Client: My target is an HNH endonuclease from Shewanella, possibly a single domain of it: MAIDLIAQTGLSSLPVIYYLEQLFSITSTGRKGLPGASRADKAMWQEMTQDWETFYLKAYAAHQQLMQSSEPQNVKSAGKDDFHGRERETMTKARVGQQVFRSSVLSAYDFRCCITGLDIPELLIASHIVPWNQEPKQRLNPSNGLCLSSLHDAAFDKGLITLNSHLELLLSPKLLTKENRYLSDSFERFENQPIRLPNKFAPAEEYLALHRQQIFQAIS

My starting design is a 67-residue minibinder: MTKEEWREKTEKRVESVVKYLKEIRKEGDSEESRKKLRRAMYVLIYLILINPDAIELILSEFRRFFR

Predicted structure:
Amino acid sequence: MAIDLIAQTGLSSLPVIYYLEQLFSITSTGRKGLPGASRADKAMWQEMTQDWETFYLKAYAAHQQLMQSSEPQNVKSAGKDDFHGRERETMTKARVGQQVFRSSVLSAYDFRCCITGLDIPELLIASHIVPWNQEPKQRLNPSNGLCLSSLHDAAFDKGLITLNSHLELLLSPKLLTKENRYLSDSFERFENQPIRLPNKFAPAEEYLALHRQQIFQAIS
Amino acid sequence: MTKEEWREKTEKRVESVVKYLKEIRKEGDSEESRKKLRRAMYVLIYLILINPDAIELILSEFRRFFR
């Protein structure tokens, strides 16, 4: 079961699946263990991987409900915006998916740009590898994300950089046509270097291959 | 938010989940308790997704809770 899921999701997802299996096993064993915990792990994993955005909304809602009952309210109240509740509710649902995606990707990369090591969160982006309009249910899959500096996110989105099948940085010839110290310091010194690997949810080669084929500007 | 702030926040959230599970354990096996367990599991997965340090904290607390 866990081994099959690992083979389907790639190397960097191995620690997450492994810990989920351990967690459910712990909750289902021992005298007076919690009923049904061992059956829940496979179903929840399947639910999550089949539609990441829907799963994020459910998980966020469960988190908010449980935390409201057991600790002081973290006041991110609506304030004045409460009289526009319906509009705010719709925006909150869309924003929740993006917020969880961002948190998942940034934490997987230890809050560092995987190319440069930049560790200022306000300057970090959870970049989508494949544009969200091609696989809607997989758009927020963390393996469709990279933690990049704002500059490298823009370059990746424009196809000025990509990653090869060994997760090494490739630069577009369009980026290399100019002598410029800023370009040397920001891009050229990282050329052909492997990214810092995430502790979970490694970028999916399937998505990276699409980026190289459809987005990356291989010809000047 | 710093790495230490994320860790402290996660510790509080894990403690809340553990308290919730202890109450479910007292309720015994029922359809209602199984729904509550499922909700708690959604929260634990959420914490793992948003914070890499949560995995070790969760396992540590659960090993203590279920020993």

How does it sit?

Consultant: It has three helices. The second supplies most of the interface, laying Y42, V43, I45, Y46 and L49 against a largely helical target surface. The first reaches target H63, L66 and M67, and the third meets target Y19 and L23. All structures and binding outcomes here are predictions, with no measurements behind them.

Client: Binder I55, in helix 3, rests against target Y19. Which direction does predicted binding move with I55->P?

Consultant: Upward, making this the current lead. Proline keeps that contact and adds a backbone hydrogen bond to Y19, though the binder's links from K3 to target D110 and from L49 to target S104 break. Its rigid ring may steady the start of the helix.

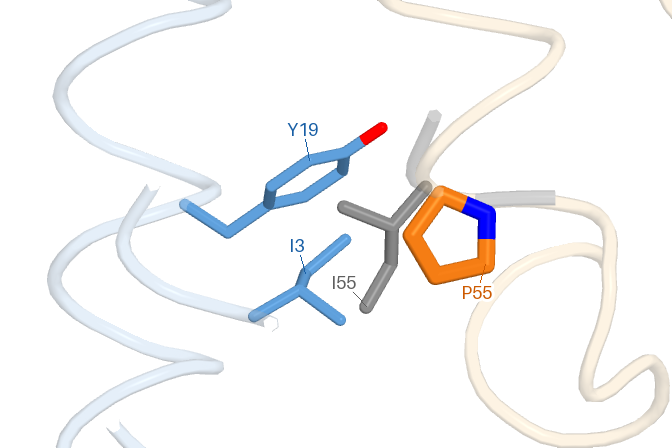
I55->P beside target I3 and Y19, with the old side chain gray, the new one orange and target residues blue. Throughout, dashed lines are the polar contacts of just the one model drawn; the text goes by what most predictions agree on, which may be fewer bonds.

Client: R25 in helix 1 touches target K32, while Y46 in helix 2 nestles among target A59, Y60, H63 and V100. How's modelled binding affected by R25->H/Y46->G?

Consultant: Very negatively, and no reliable placement emerges. Glycine removes a well-surrounded ring and tends to loosen helices, so I suspect it, but neither swap is tested alone.

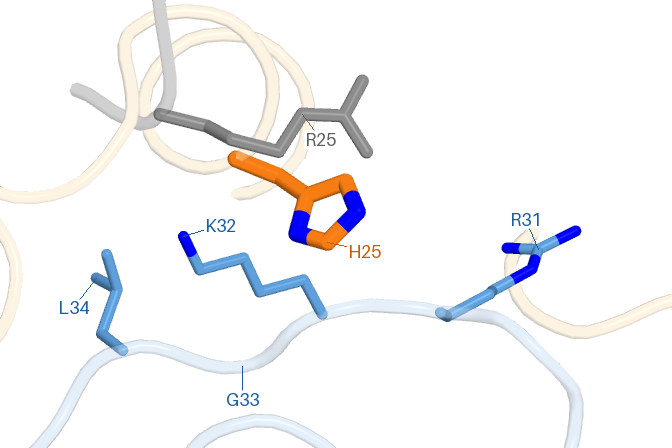
R25->H with target R31, K32, G33 and L34.

Client: I58 in helix 3 leans on target L23. Characterise the predicted outcome of I58->L.

Consultant: Impaired binding. Leucine only grazes L23, and binder M41 loses contact with target A40. The two side chains are equally large, so branching probably matters to the fit.

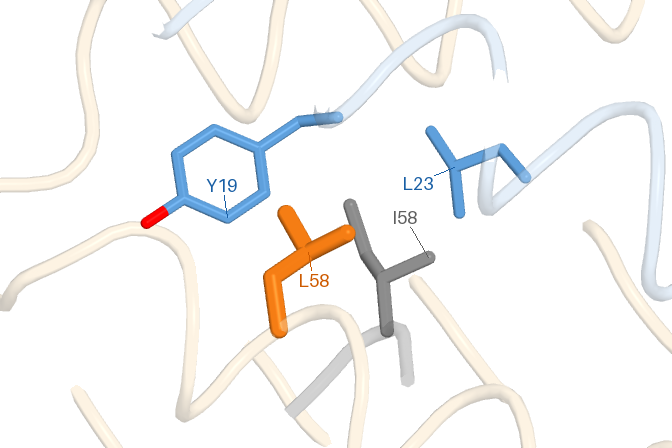
I58->L near target Y19 and L23.

Client: In helix 2, M41 contacts target F24, A40 and M44, and I50 contacts target S103. Is M41->E/I50->T likely to make the binder stickier?

Consultant: Yes, likely stickier, and it becomes the current lead. The binder shifts, losing its hold on target L34 and P35. Threonine still meets S103, perhaps suiting that polar neighbour. Glutamate keeps M44 but sits near target D41, a like charge, so the contacts don't readily explain the gain.

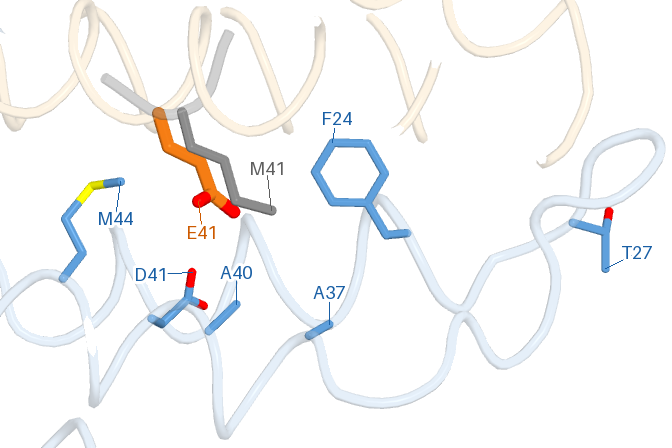
M41->E with target F24, A37, A40, D41 and M44.

Client: W6 in helix 1 lies against target F111, and E41 is beside target D41 and M44. Which way does computed binding move with W6->R/E41->K?

Consultant: Upward, so both swaps join the current lead. The binder shifts again, with arginine still against F111. Lysine keeps M44 and forms a salt bridge with D41. Relieving the repulsion plausibly helps, although W6->R may contribute too.

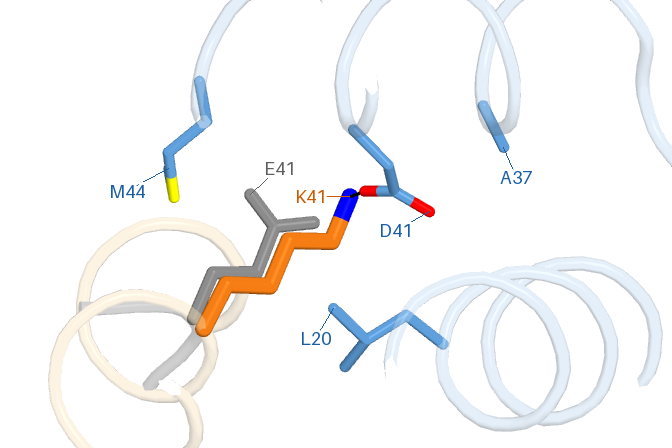
E41->K with target L20, A37, D41 and M44.

Client: So K41 pairs with target D41 and touches M44. How's predicted binding affected by K41->Y?

Consultant: It isn't, really, and lysine stays. Tyrosine hydrogen-bonds to D41 and contacts target L20 and M44, while binder R38 loses M44. A positive charge appears optional here.

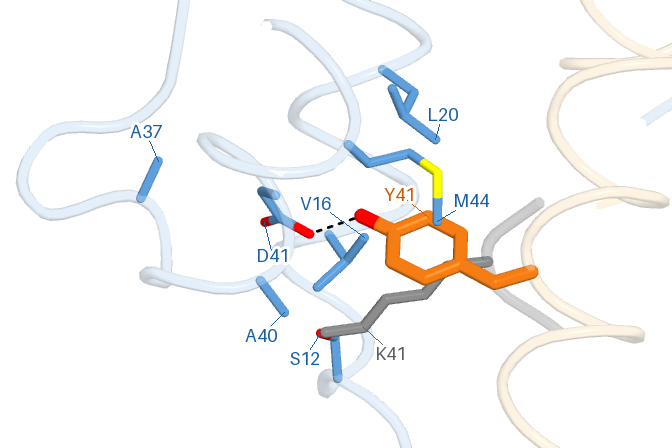
K41->Y among target V16, L20, D41 and M44.

Client: Again K41 has target D41 and M44, while L49 in helix 2 meets target M48 and F201. Characterise the expected outcome of K41->Y/L49->I.

Consultant: Essentially unchanged binding, so neither is kept. Tyrosine again bonds to D41 and also reaches target V16 and I17. Isoleucine keeps F201 and trades M48 for Y56. Since K41->Y alone is neutral, position 49 seems to accept either aliphatic shape.

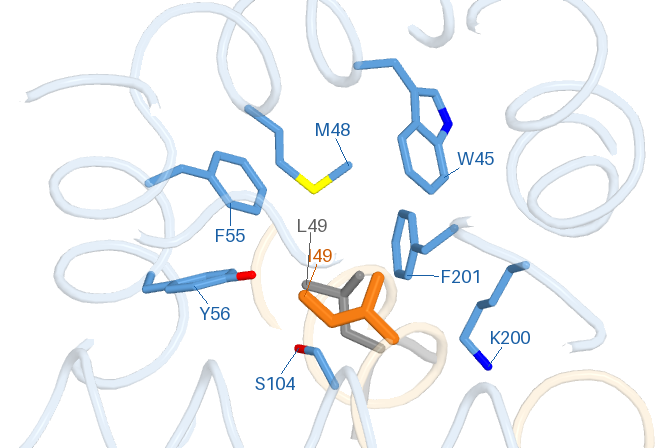
L49->I with target M48, F55, Y56 and F201.

Client: R13 in helix 1 lies along target H63 and M67, and L47 in helix 2 just brushes H63. Is R13->L/L47->F likely to make it stickier?

Consultant: No, likely far less sticky. Phenylalanine settles against H63, leucine retains only M67, and the binder shifts, pulling its S16 off M67. Crowding by the ring or loss of the polar side chain could be responsible.

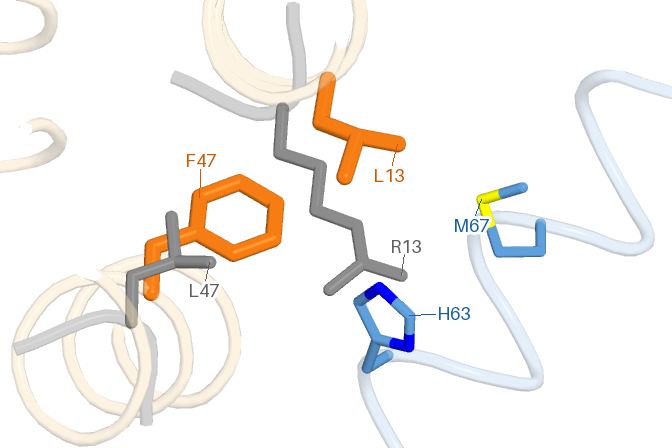
R13->L/L47->F beside target H63 and M67.

Client: With R13 on target H63 and M67, and F62 in helix 3 on target Y19, where does modelled binding move with R13->V/F62->Y?

Consultant: Downward. The binder shifts and tyrosine contacts target L23 and I26 instead. Valine touches only M67, which binder S16 again leaves. That hints at a cost for a nonpolar residue at 13, though the tyrosine may share the blame.

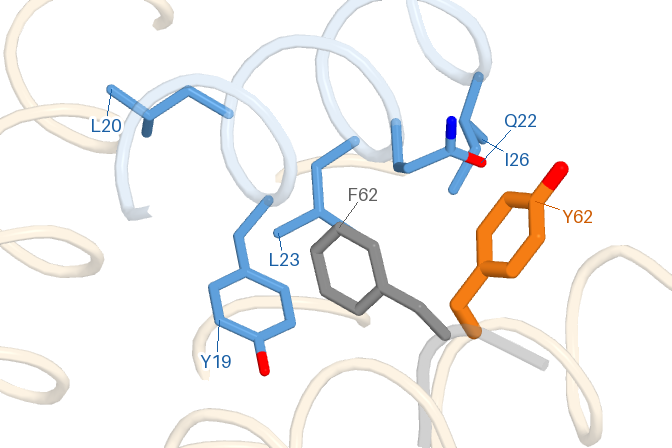
F62->Y with target Y19, Q22, L23 and I26.

Client: N51, in the loop after helix 2, makes a backbone hydrogen bond with target S107. How's computed binding affected by N51->Q?

Consultant: Hardly at all, so asparagine stays. Glutamine only skims target S107 and K200, while binder P55 regains contact with target Y19. The hydrogen bond may be dispensable, or its loss offset.

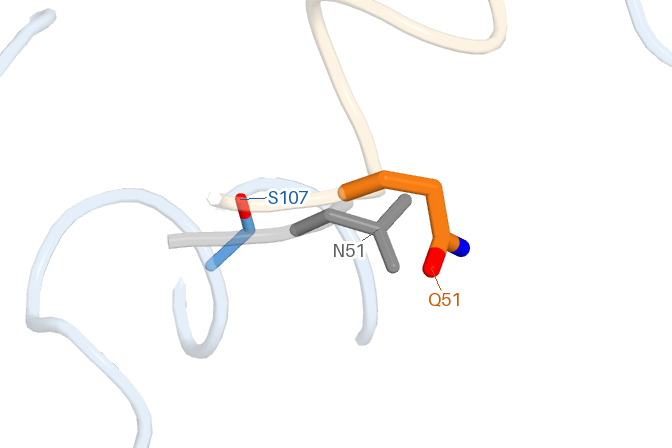
N51->Q next to target S107.

Client: In helix 2, V43 sits against target A62, H63 and L66, and T50 against S103. Characterise the predicted outcome of V43->N/T50->N.

Consultant: Severely impaired binding. N43 hydrogen-bonds to H63 but gives up A62, N50 still touches S103, and binder Y46 loses target V100. Burying an amide in valine's place is probably costly, and asparagine is a poor helix former at either position.

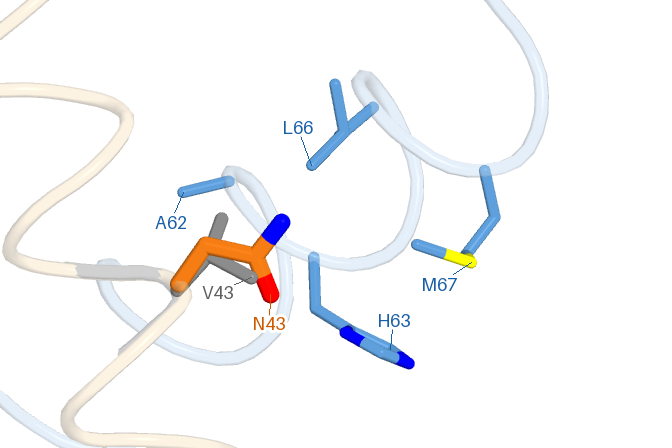
V43->N with target A62, H63, L66 and M67.

Client: K41 contacts target D41 and M44, and N51 bonds with target S107. Is K41->M/N51->S likely to make it stickier?

Consultant: No, likely unchanged, and the current lead stands. Serine preserves the backbone bond, and methionine keeps M44 without the salt bridge. That bridge again looks optional, so the earlier gains may owe something to I50->T and W6->R.

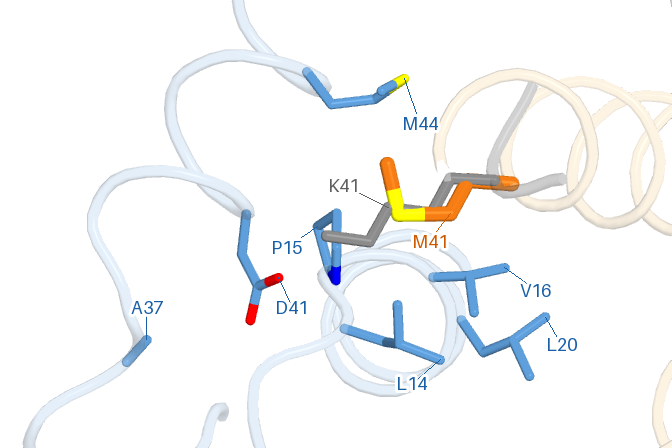
K41->M with target V16, L20, D41 and M44.

Client: R13 touches target H63 and M67, while R63 in helix 3 has only a glancing contact with target Y19. Which direction does predicted binding move with R13->Q/R63->K?

Consultant: Nowhere; it stays about flat, and neither is adopted. Lysine finds no lasting partner. Glutamine hydrogen-bonds to H63 and keeps M67, suggesting that a long polar side chain can serve without a charge.

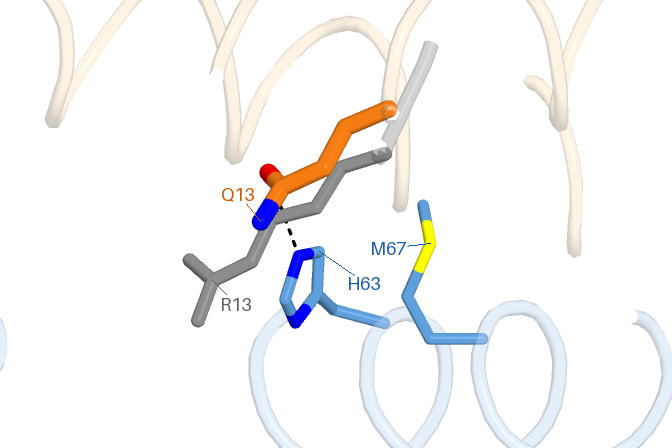
R13->Q beside target H63 and M67.

Client: Take R13 on target H63 and M67 again, plus R39 in helix 2, which grazes target A62 and Q65. How's expected binding affected by R13->F/R39->Y?

Consultant: Very negatively. Phenylalanine contacts target H63, L66 and M67, and tyrosine hydrogen-bonds to the backbone of A62 and L66. Yet the binder shifts, parting its S16 from M67 and its L37 from target F24. Either ring might wedge it out of place.

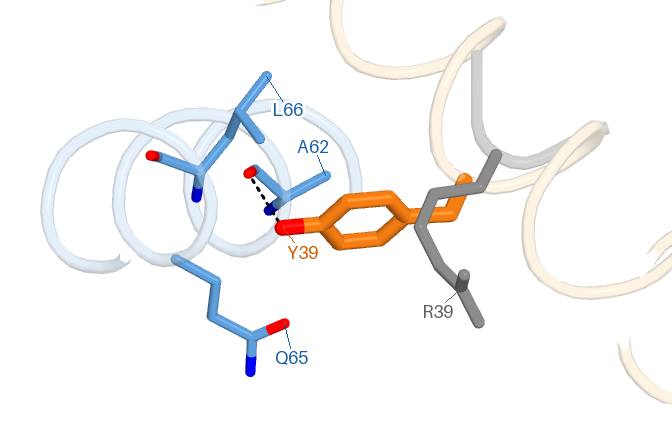
R39->Y with target A62, Q65 and L66.

Client: L21 in helix 1 meets target L23, and L49 meets target M48 and F201. Characterise the modelled outcome of L21->F/L49->Y.

Consultant: Impaired binding. Phenylalanine moves to target F24, and tyrosine adds W52 and F55. Meanwhile binder L37, R38 and Y42 lose their packing with target F24, M44 and E47, respectively. The added bulk may unseat helix 2.

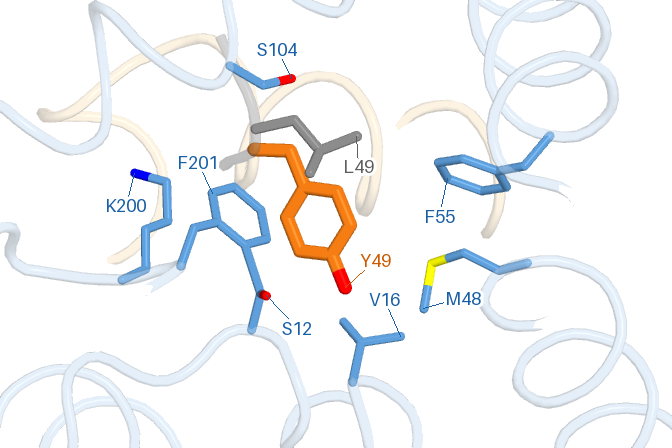
L49->Y with target M48, F55, K200 and F201.

Client: Which design is best overall?

Consultant: The one carrying W6->R/M41->K/I50->T/I55->P, predicted to bind far better than the start, with a confidently modelled interface: MTKEERREKTEKRVESVVKYLKEIRKEGDSEESRKKLRRAKYVLIYLILTNPDAPELILSEFRRFFR

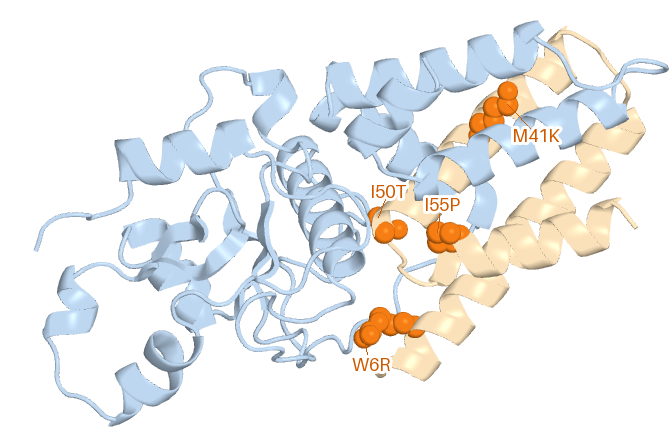
The final complex, target pale blue and binder pale orange, with side chains that differ from the start as orange spheres.

Client: What does this target want from a binder?

Consultant: The predictions favor a snug helix 2, with aromatic Y42 and Y46 along the target stretch from M44 to H63, small nonpolar V43 against target A62 and L66, and leucine or isoleucine at 49 by target F201. Position 41 accepts lysine, tyrosine or methionine against target M44. They also favor arginine or glutamine at 13 beside target H63, proline at 55 and isoleucine at 58. R6 and T50 are worth keeping, though neither is isolated.

Avoid leucine at 58. Be wary of nonpolar residues at 13, glycine at 46, asparagine at 43 or 50, and added rings at 21, 39, 47 or 49, remembering that this evidence comes from paired swaps. New contacts alone don't ensure better predicted binding, especially when they displace existing ones.